# Side-chain edits in a nanobody against a Pseudomonas DUF600 protein

The target is a DUF600 domain-containing protein from Pseudomonas.

Target sequence: MKEQLEILNSLAALIYEEAPNACEEIVYKAELDLDEGWVESSFSYSKNGVRHSDFLSDSCEVGVSALVSKLNEHMFQHTGGRWRCFVMKFDRDFEVSTDFEY

Starting nanobody (VHH), numbered sequentially along the chain: QLQLVESGGGLVQPGGSLRLSCEASGSTSSIFLMAWYRQAPGKQRELVAWITGSGSTDYADSVKGRFTISRDNAKNTVYLQMNSLRPEDTAIYYCAALFVLLDGDVFHWGKGTPVTVSS

Here is the predicted structure of the unmutated complex.
């Protein structure tokens, strides 16, 4: 429980810092291929009504990938469920949401 | 349990400076970011400045160039250096911590420290 929150807030900080200031929306998505052991990710944001897709910086990508994998394992150990897709969205006024697809 | 204690408010002349402090204690390792908000009488609370755990900062347009947010991780303290103060900066200043939860986020608020800018 406590470790899950620490992982989530570290993810939020890393992802938030990669986008330009004053975005209307930031979206990070990770899709885990448990059979092949790959993580596919996407990062996008909207600013002034225009959607942009981008790559996380190399150092951020490494840190985010590790935290997503850690969160997946930690949640599996505590819930028995193993999600395959993680989405974190940021909105104006720091509204942050997470979604998991199993 | 997270506790936020603001200090450093007071009465100051226009053009003067103040430094606000926010000391965080308790469960600080799960904080997404720390922020300063302010609320003038009869107005809505507004965001002034914020700082992430890694030290990235940003500001409301009305205070850019005059206010600086910073942090001292060893003391779990966030500062707001306010320079070139104007009467419209008069407000109660609140420290806030933002946490991300599995189903959303939540702010934890300090009690506020009043700032009055007046001749």

Every structure and every effect on binding described here is a computational prediction, not a measurement.

## Around the CDR loops

The predicted binding call for D105I is a loss relative to the starting design, which serves as the incumbent, the best design so far. The edit replaces an acidic CDR3 side chain with a branched hydrophobic one. Neither design can be placed reliably on the target, so contacts cannot explain the difference.

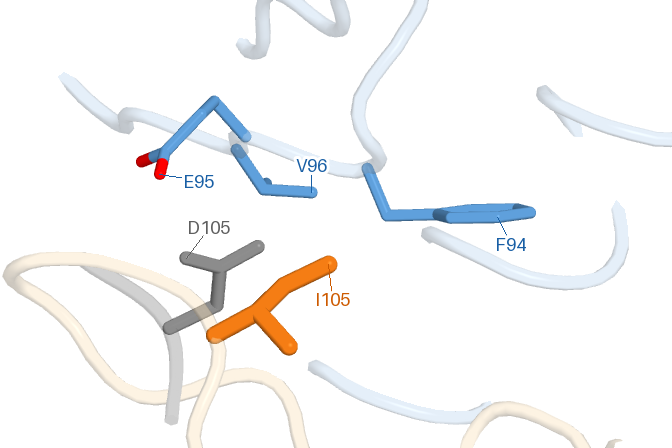
D105I with target Phe94, Glu95 and Val96, showing the old side chain in gray, the new one in orange and target residues in blue. Here and below, any dashes link polar atoms that lie close in one sampled model; some don't hold up in repeat predictions, and the text doesn't count them.

The binder bearing S54E/L98D is predicted to underperform the incumbent. Both edits add negative charge, in CDR2 and CDR3 respectively. That may suit an already acidic target poorly, but the binding geometry is uncertain and neither edit can be blamed alone.

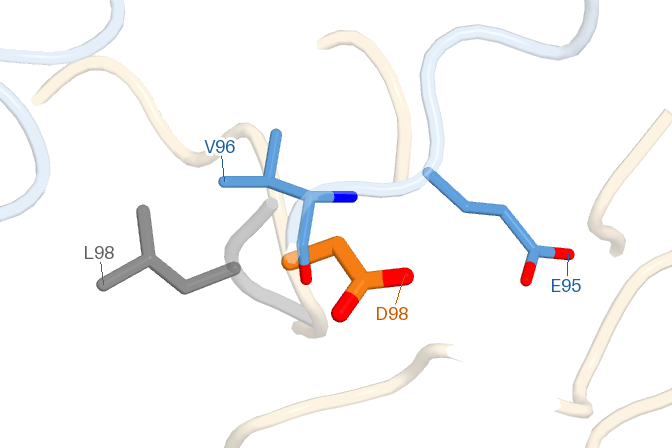
L98D with target Glu95 and Val96, the old binder laid onto the new pose.

Under the F32Q variant, interaction with the target is expected to be disfavoured. An aromatic ring in CDR1 gives way to a polar amide, which offers less hydrophobic surface. There is no dependable pose to show what either touches.

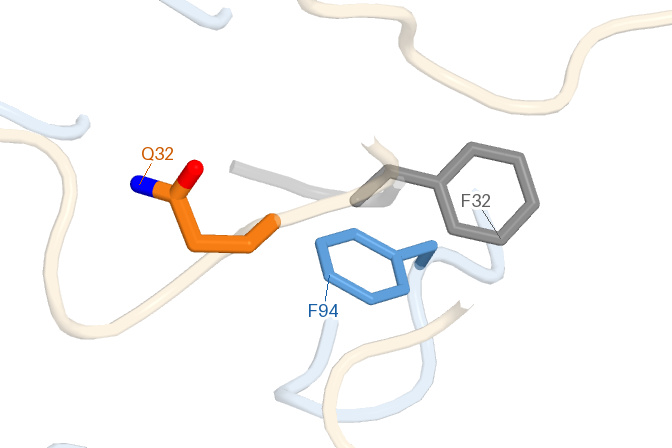
F32Q with target Phe94, the old binder laid onto the new pose.

Introduced into the incumbent, V100H produces a predicted loss in binding. This CDR3 side chain becomes larger and more polar, and the binder's position on the target remains unresolved.

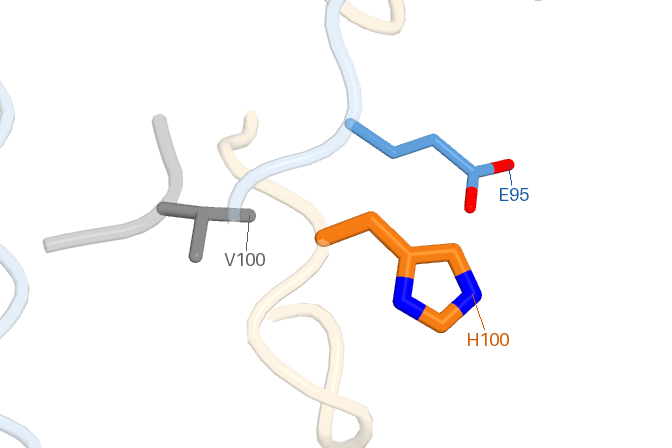
V100H with target Glu95, the old binder laid onto the new pose.

The computed binding call for F32M/T52S is a loss. Methionine keeps binder position 32 hydrophobic but trades a flat ring for a flexible chain, while serine keeps the hydroxyl at CDR2 position 52 and drops a methyl group. The effects cannot be separated, and the modelled complex is too uncertain to interpret.

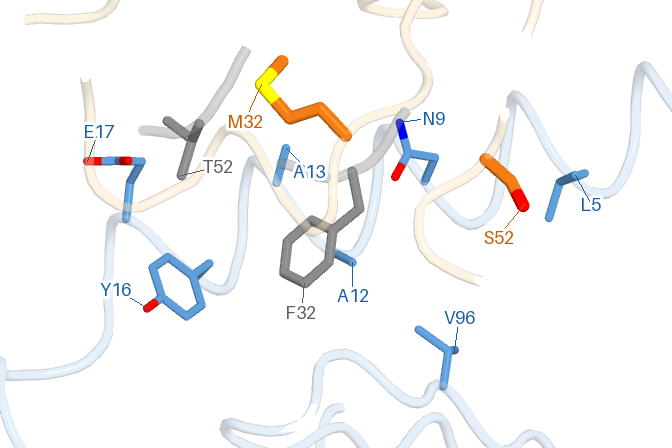
F32M/T52S with target residues including Ala12, Ala13, Tyr16 and Glu17.

The binder bearing G104H is expected to underperform the incumbent. Glycine lets a loop turn tightly and takes little room, so a side chain here may hinder CDR3, though no trustworthy contacts support that inference.

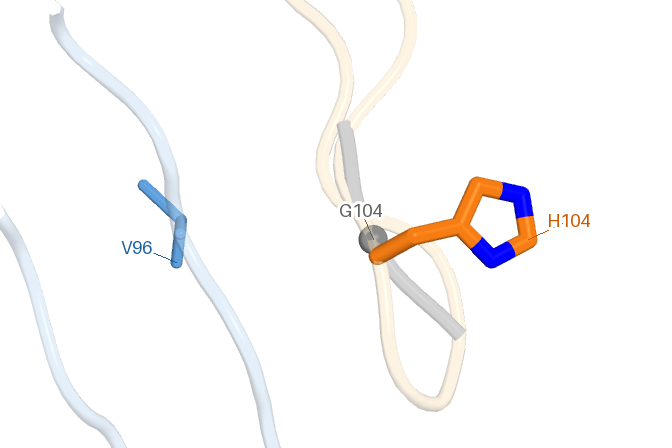
G104H with target Val96.

Under D58H/V100Q, interaction with the target is predicted to be disfavoured. CDR2 loses an acid, and CDR3 again exchanges Val100 for a polar residue. The placement is still unclear, as is each edit's share of the loss, and the starting design remains the incumbent.

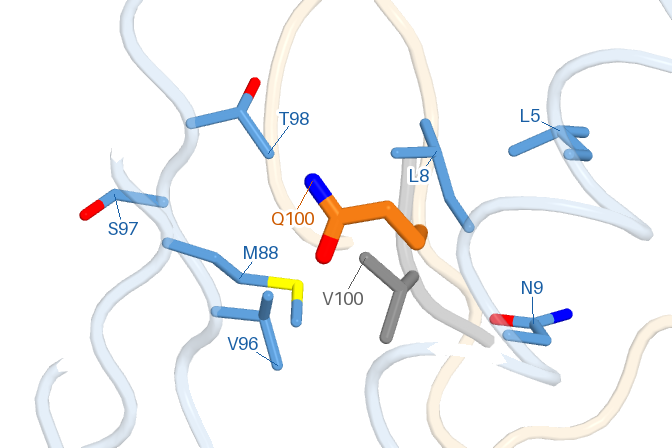
V100Q with target residues including Leu5, Leu8, Asn9 and Val96.

## The target's Asn21 loop and Phe94 strand

Introduced into the incumbent, S56K/D105S produces a large gain in predicted binding, and the complex now has a well-defined pose. In CDR2, Lys56 hydrogen-bonds to the backbone of target Tyr16 and Ala19, and to target Asn21. In CDR3, Ser105 hydrogen-bonds to target Glu95 and the backbone of target Phe94.

Both edits make chemical sense. Lysine can donate hydrogen bonds to the carbonyls exposed at the end of a helix, and serine can pair with a glutamate that aspartate would repel. The earlier loss with D105I suggests that simply removing that charge is not enough. Neither edit can take sole credit, and both are carried forward in the new incumbent.

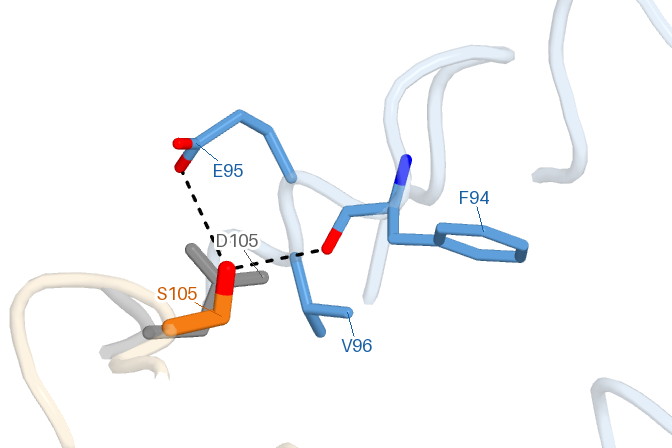
D105S with target Phe94, Glu95 and Val96.

The modelled binding call for L98N/G104T is a loss. Binder Leu98 rests against target Phe94, whereas Asn98 hydrogen-bonds to its backbone. Binder Gly104 only grazes target Val96, whereas Thr104 bonds to target Glu95. Elsewhere, binder Phe32 gains contact with target Val96, but binder Leu101 leaves target Leu5, and binder Leu102 leaves target Leu8 and Phe100. The new hydrogen bonds apparently do not repay the lost hydrophobic packing, perhaps because polar groups must give up water to form them.

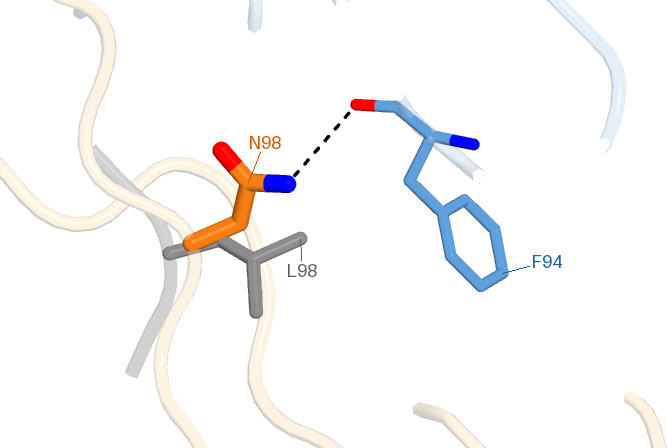
L98N with target Phe94.

## Along the target's first helix

The binder bearing F32L is predicted to underperform the incumbent. Binder Phe32 lies against target Ala12, Ala13 and Tyr16 on the helix and Phe90 on a strand, while leucine reaches only the alanines. Binder Leu33 and Leu102 pick up packing on target Tyr16 and Leu5, respectively. However, binder Ser29 and Ser30 lose their hydrogen bonds to target Glu6 and Asn9, and binder Trp50 leaves target Asn21. Together with the glutamine and methionine variants, this suggests that the site needs the ring's size and shape as well as its hydrophobicity.

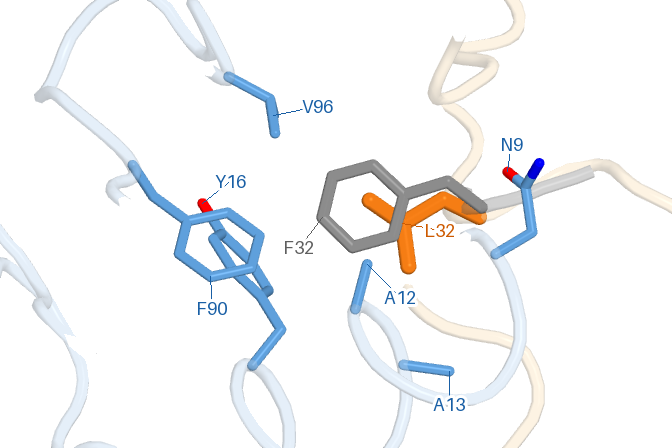
F32L with target residues including Ala12, Ala13, Tyr16 and Phe90.

Under S54N/K56R, interaction with the target is expected to be essentially unaffected. Binder Asn54 keeps serine's hydrogen bond to target Glu17 and adds packing against it. Arg56, like lysine, bonds to target Asn21 and the Ala19 backbone, but switches from the backbone of Tyr16 to that of Glu17, a residue it also leans on. Binder Trp50 trades packing on target Asn21 for a hydrogen bond to target Tyr16, while binder Thr57 and Leu101 lose their links to target Asn21 and Leu5. Similar side chains seem to do similar jobs here, and the incumbent stays.

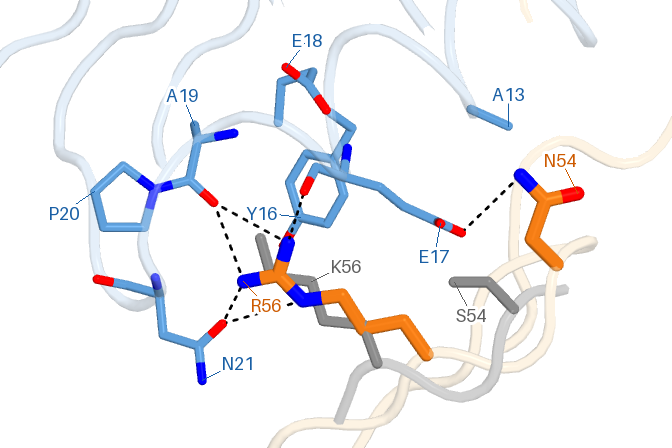
S54N/K56R with target residues including Tyr16, Glu17, Ala19 and Asn21.

Introduced into the incumbent, F99P produces a large loss in predicted binding. Phe99 in CDR3 only brushes target Asn9, yet with proline the binder no longer settles into a reliable pose. Proline restricts the backbone and lacks an amide hydrogen, so it may distort the loop that presents the neighbouring contact residues.

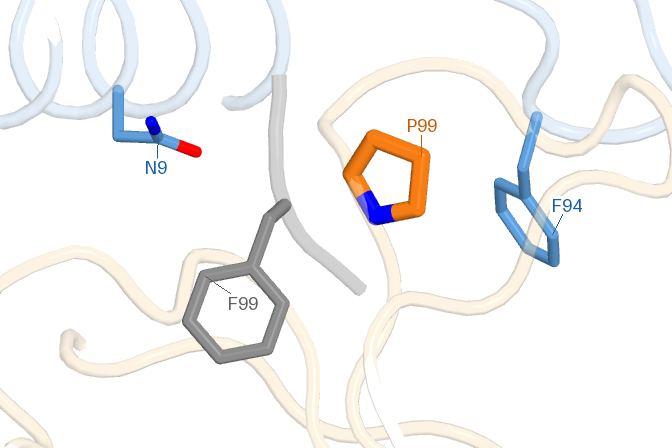
F99P with target Asn9 and Phe94, the variant laid onto the earlier design's pose.

The computed binding call for F99V is a large gain. Valine makes the same marginal contact with target Asn9 as phenylalanine, so its own contacts do not explain the result. Elsewhere, binder Phe32 gains a backbone hydrogen bond to target Asn9 and packing on target Val96, while binder Leu102 leaves target Gln4. One inference is that compact, β-branched valine supports a CDR3 shape that seats the other loops better. F99V joins the incumbent.

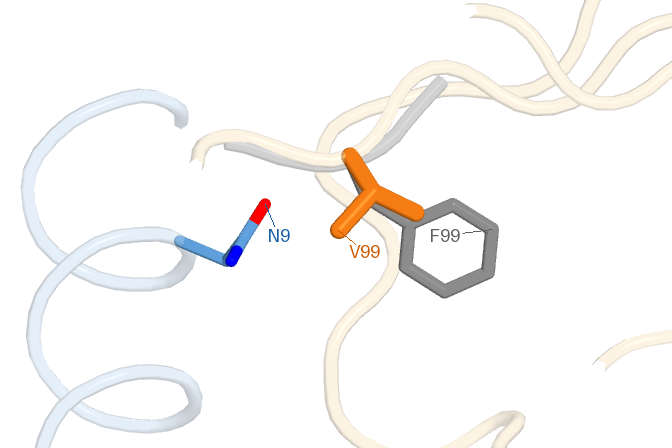
F99V with target Asn9.

The binder bearing S54T is predicted to perform like the incumbent. Threonine keeps the hydrogen bond to target Glu17 and adds packing on target Ala13 and Leu14, and binder Lys56 recovers a bond to the target's Tyr16 backbone. In exchange, binder Thr52 loses both its hydrogen bond and its packing with target Glu17. The changes appear to cancel, and Ser54 is retained.

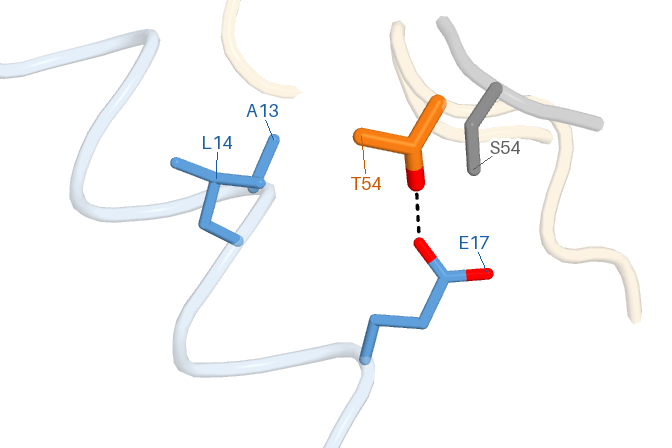
S54T with target Ala13, Leu14 and Glu17.

Under V99S/L102I, interaction with the target is expected to be disfavoured. Binder Ser99, like valine, hardly meets target Asn9. Binder position 102 keeps its backbone hydrogen bond to target Thr98, but its side chain moves from target Leu8 and Phe100 to Gln4 and Leu5. Hydrogen bonds from the binder's Ser30 backbone to target Asn9, and from binder Ser105 to the target's Phe94 backbone, also disappear. Isoleucine may fit less well than leucine, or serine may support the loop less well than valine; this variant cannot tell the two apart.

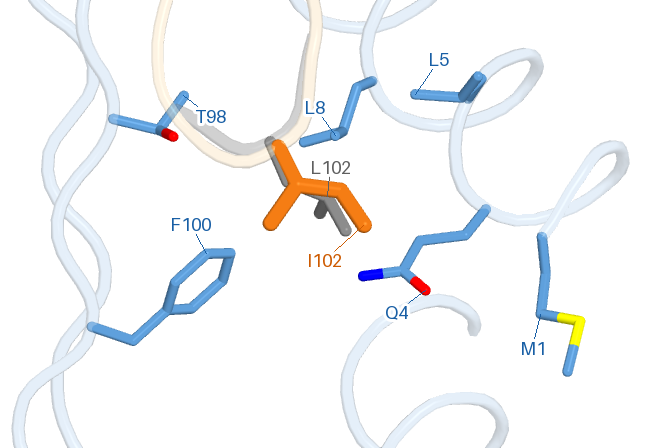
L102I with target residues including Gln4, Leu5, Leu8, Thr98 and Phe100.

## Between target Tyr16 and Phe94

Introduced into the incumbent, W50P produces a gain in predicted binding. Trp50 in CDR2 touches target Tyr16, Asn21 and Phe94, while proline touches only Phe94. However, binder Leu33 and Thr52 now pack against target Tyr16, and binder Lys56 bonds to its backbone. Binder Ser105 loses its bond to the backbone of target Phe94, and binder Phe107 no longer lies against that residue.

Removing the bulky indole plausibly lets its neighbours close around the tyrosine. The contrast with F99P shows how much the effect of proline depends on its location. W50P is carried forward.

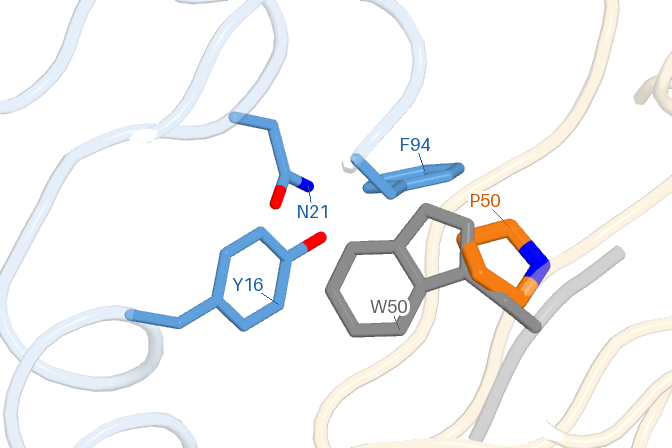
W50P with target Tyr16, Asn21 and Phe94.

The modelled binding call for L33H is a large loss. Leu33 in CDR1 bridges target Tyr16 and Phe94, whereas histidine retains only Phe94. Binder Ser30 and Asp58 lose their packing on target Leu5 and Asn21, and binder Ser105 exchanges its bond to target Glu95 for a backbone-to-backbone bond with target Val96. A polar imidazole probably fits poorly between these aromatic residues, unsettling contacts across the interface.

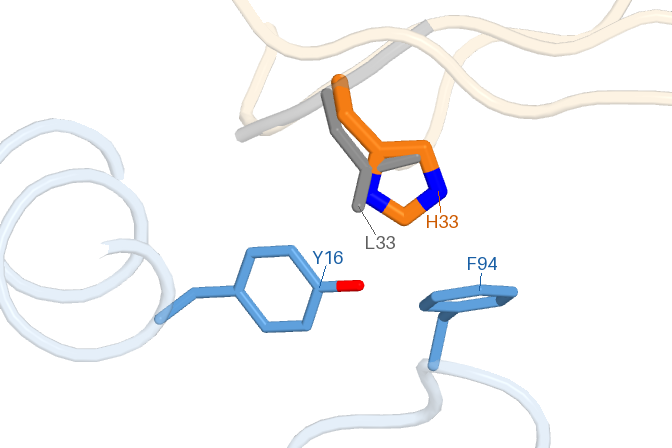
L33H with target Tyr16 and Phe94.

## The interface as a whole

The best design carries W50P/S56K/F99V/D105S. It is predicted to bind far better than the start, and its interface is modelled with confidence.

Final sequence: QLQLVESGGGLVQPGGSLRLSCEASGSTSSIFLMAWYRQAPGKQRELVAPITGSGKTDYADSVKGRFTISRDNAKNTVYLQMNSLRPEDTAIYYCAALVVLLDGSVFHWGKGTPVTVSS

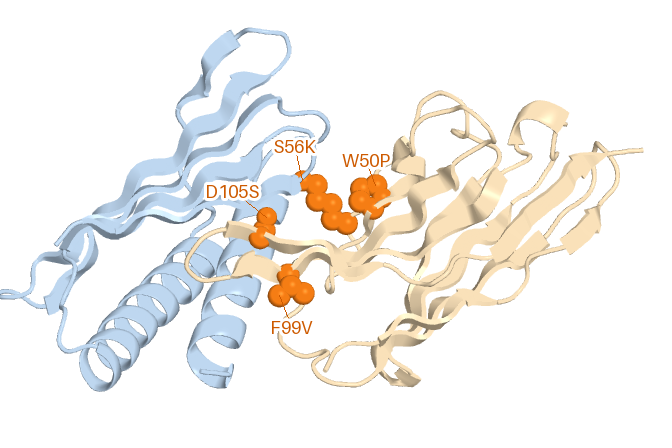
The whole final complex, with the target in pale blue, the binder in pale orange and the side chains that differ from the start as orange spheres.

The predictions favour a hydrophobic centre spanning the target's first helix and nearby strands. Binder position 32 does best with an aromatic ring, which covers target Ala12, Ala13, Tyr16, Phe90 and Val96. Position 33 suits a leucine bridging target Tyr16 and Phe94, with compact proline preferred to tryptophan at position 50. In CDR3, aliphatic side chains extend this surface: Leu98 meets target Phe94, Val100 meets target Asn9 and Val96, Leu101 meets target Leu5, and Leu102 meets target Leu8, Met75 and Phe100. Valine is preferred at binder position 99 despite making little contact.

Around that centre, the predictions favour hydrogen-bonding side chains. Binder Ser29 pairs with target Glu6, binder Thr52 and Ser54 with target Glu17, and binder Ser105 with target Glu95. Position 54 tolerates other small polar residues, and a long basic side chain at position 56 reaches the target's backbone where the helix ends.

The predictions argue against removing the ring at binder position 32, placing histidine at 33, 100 or 104, putting proline at 99 or putting isoleucine at 105. Polar replacements for Leu98 also look unfavourable, though they appear only alongside other edits. In general, they favour adding hydrogen bonds only where the central hydrophobic packing is preserved.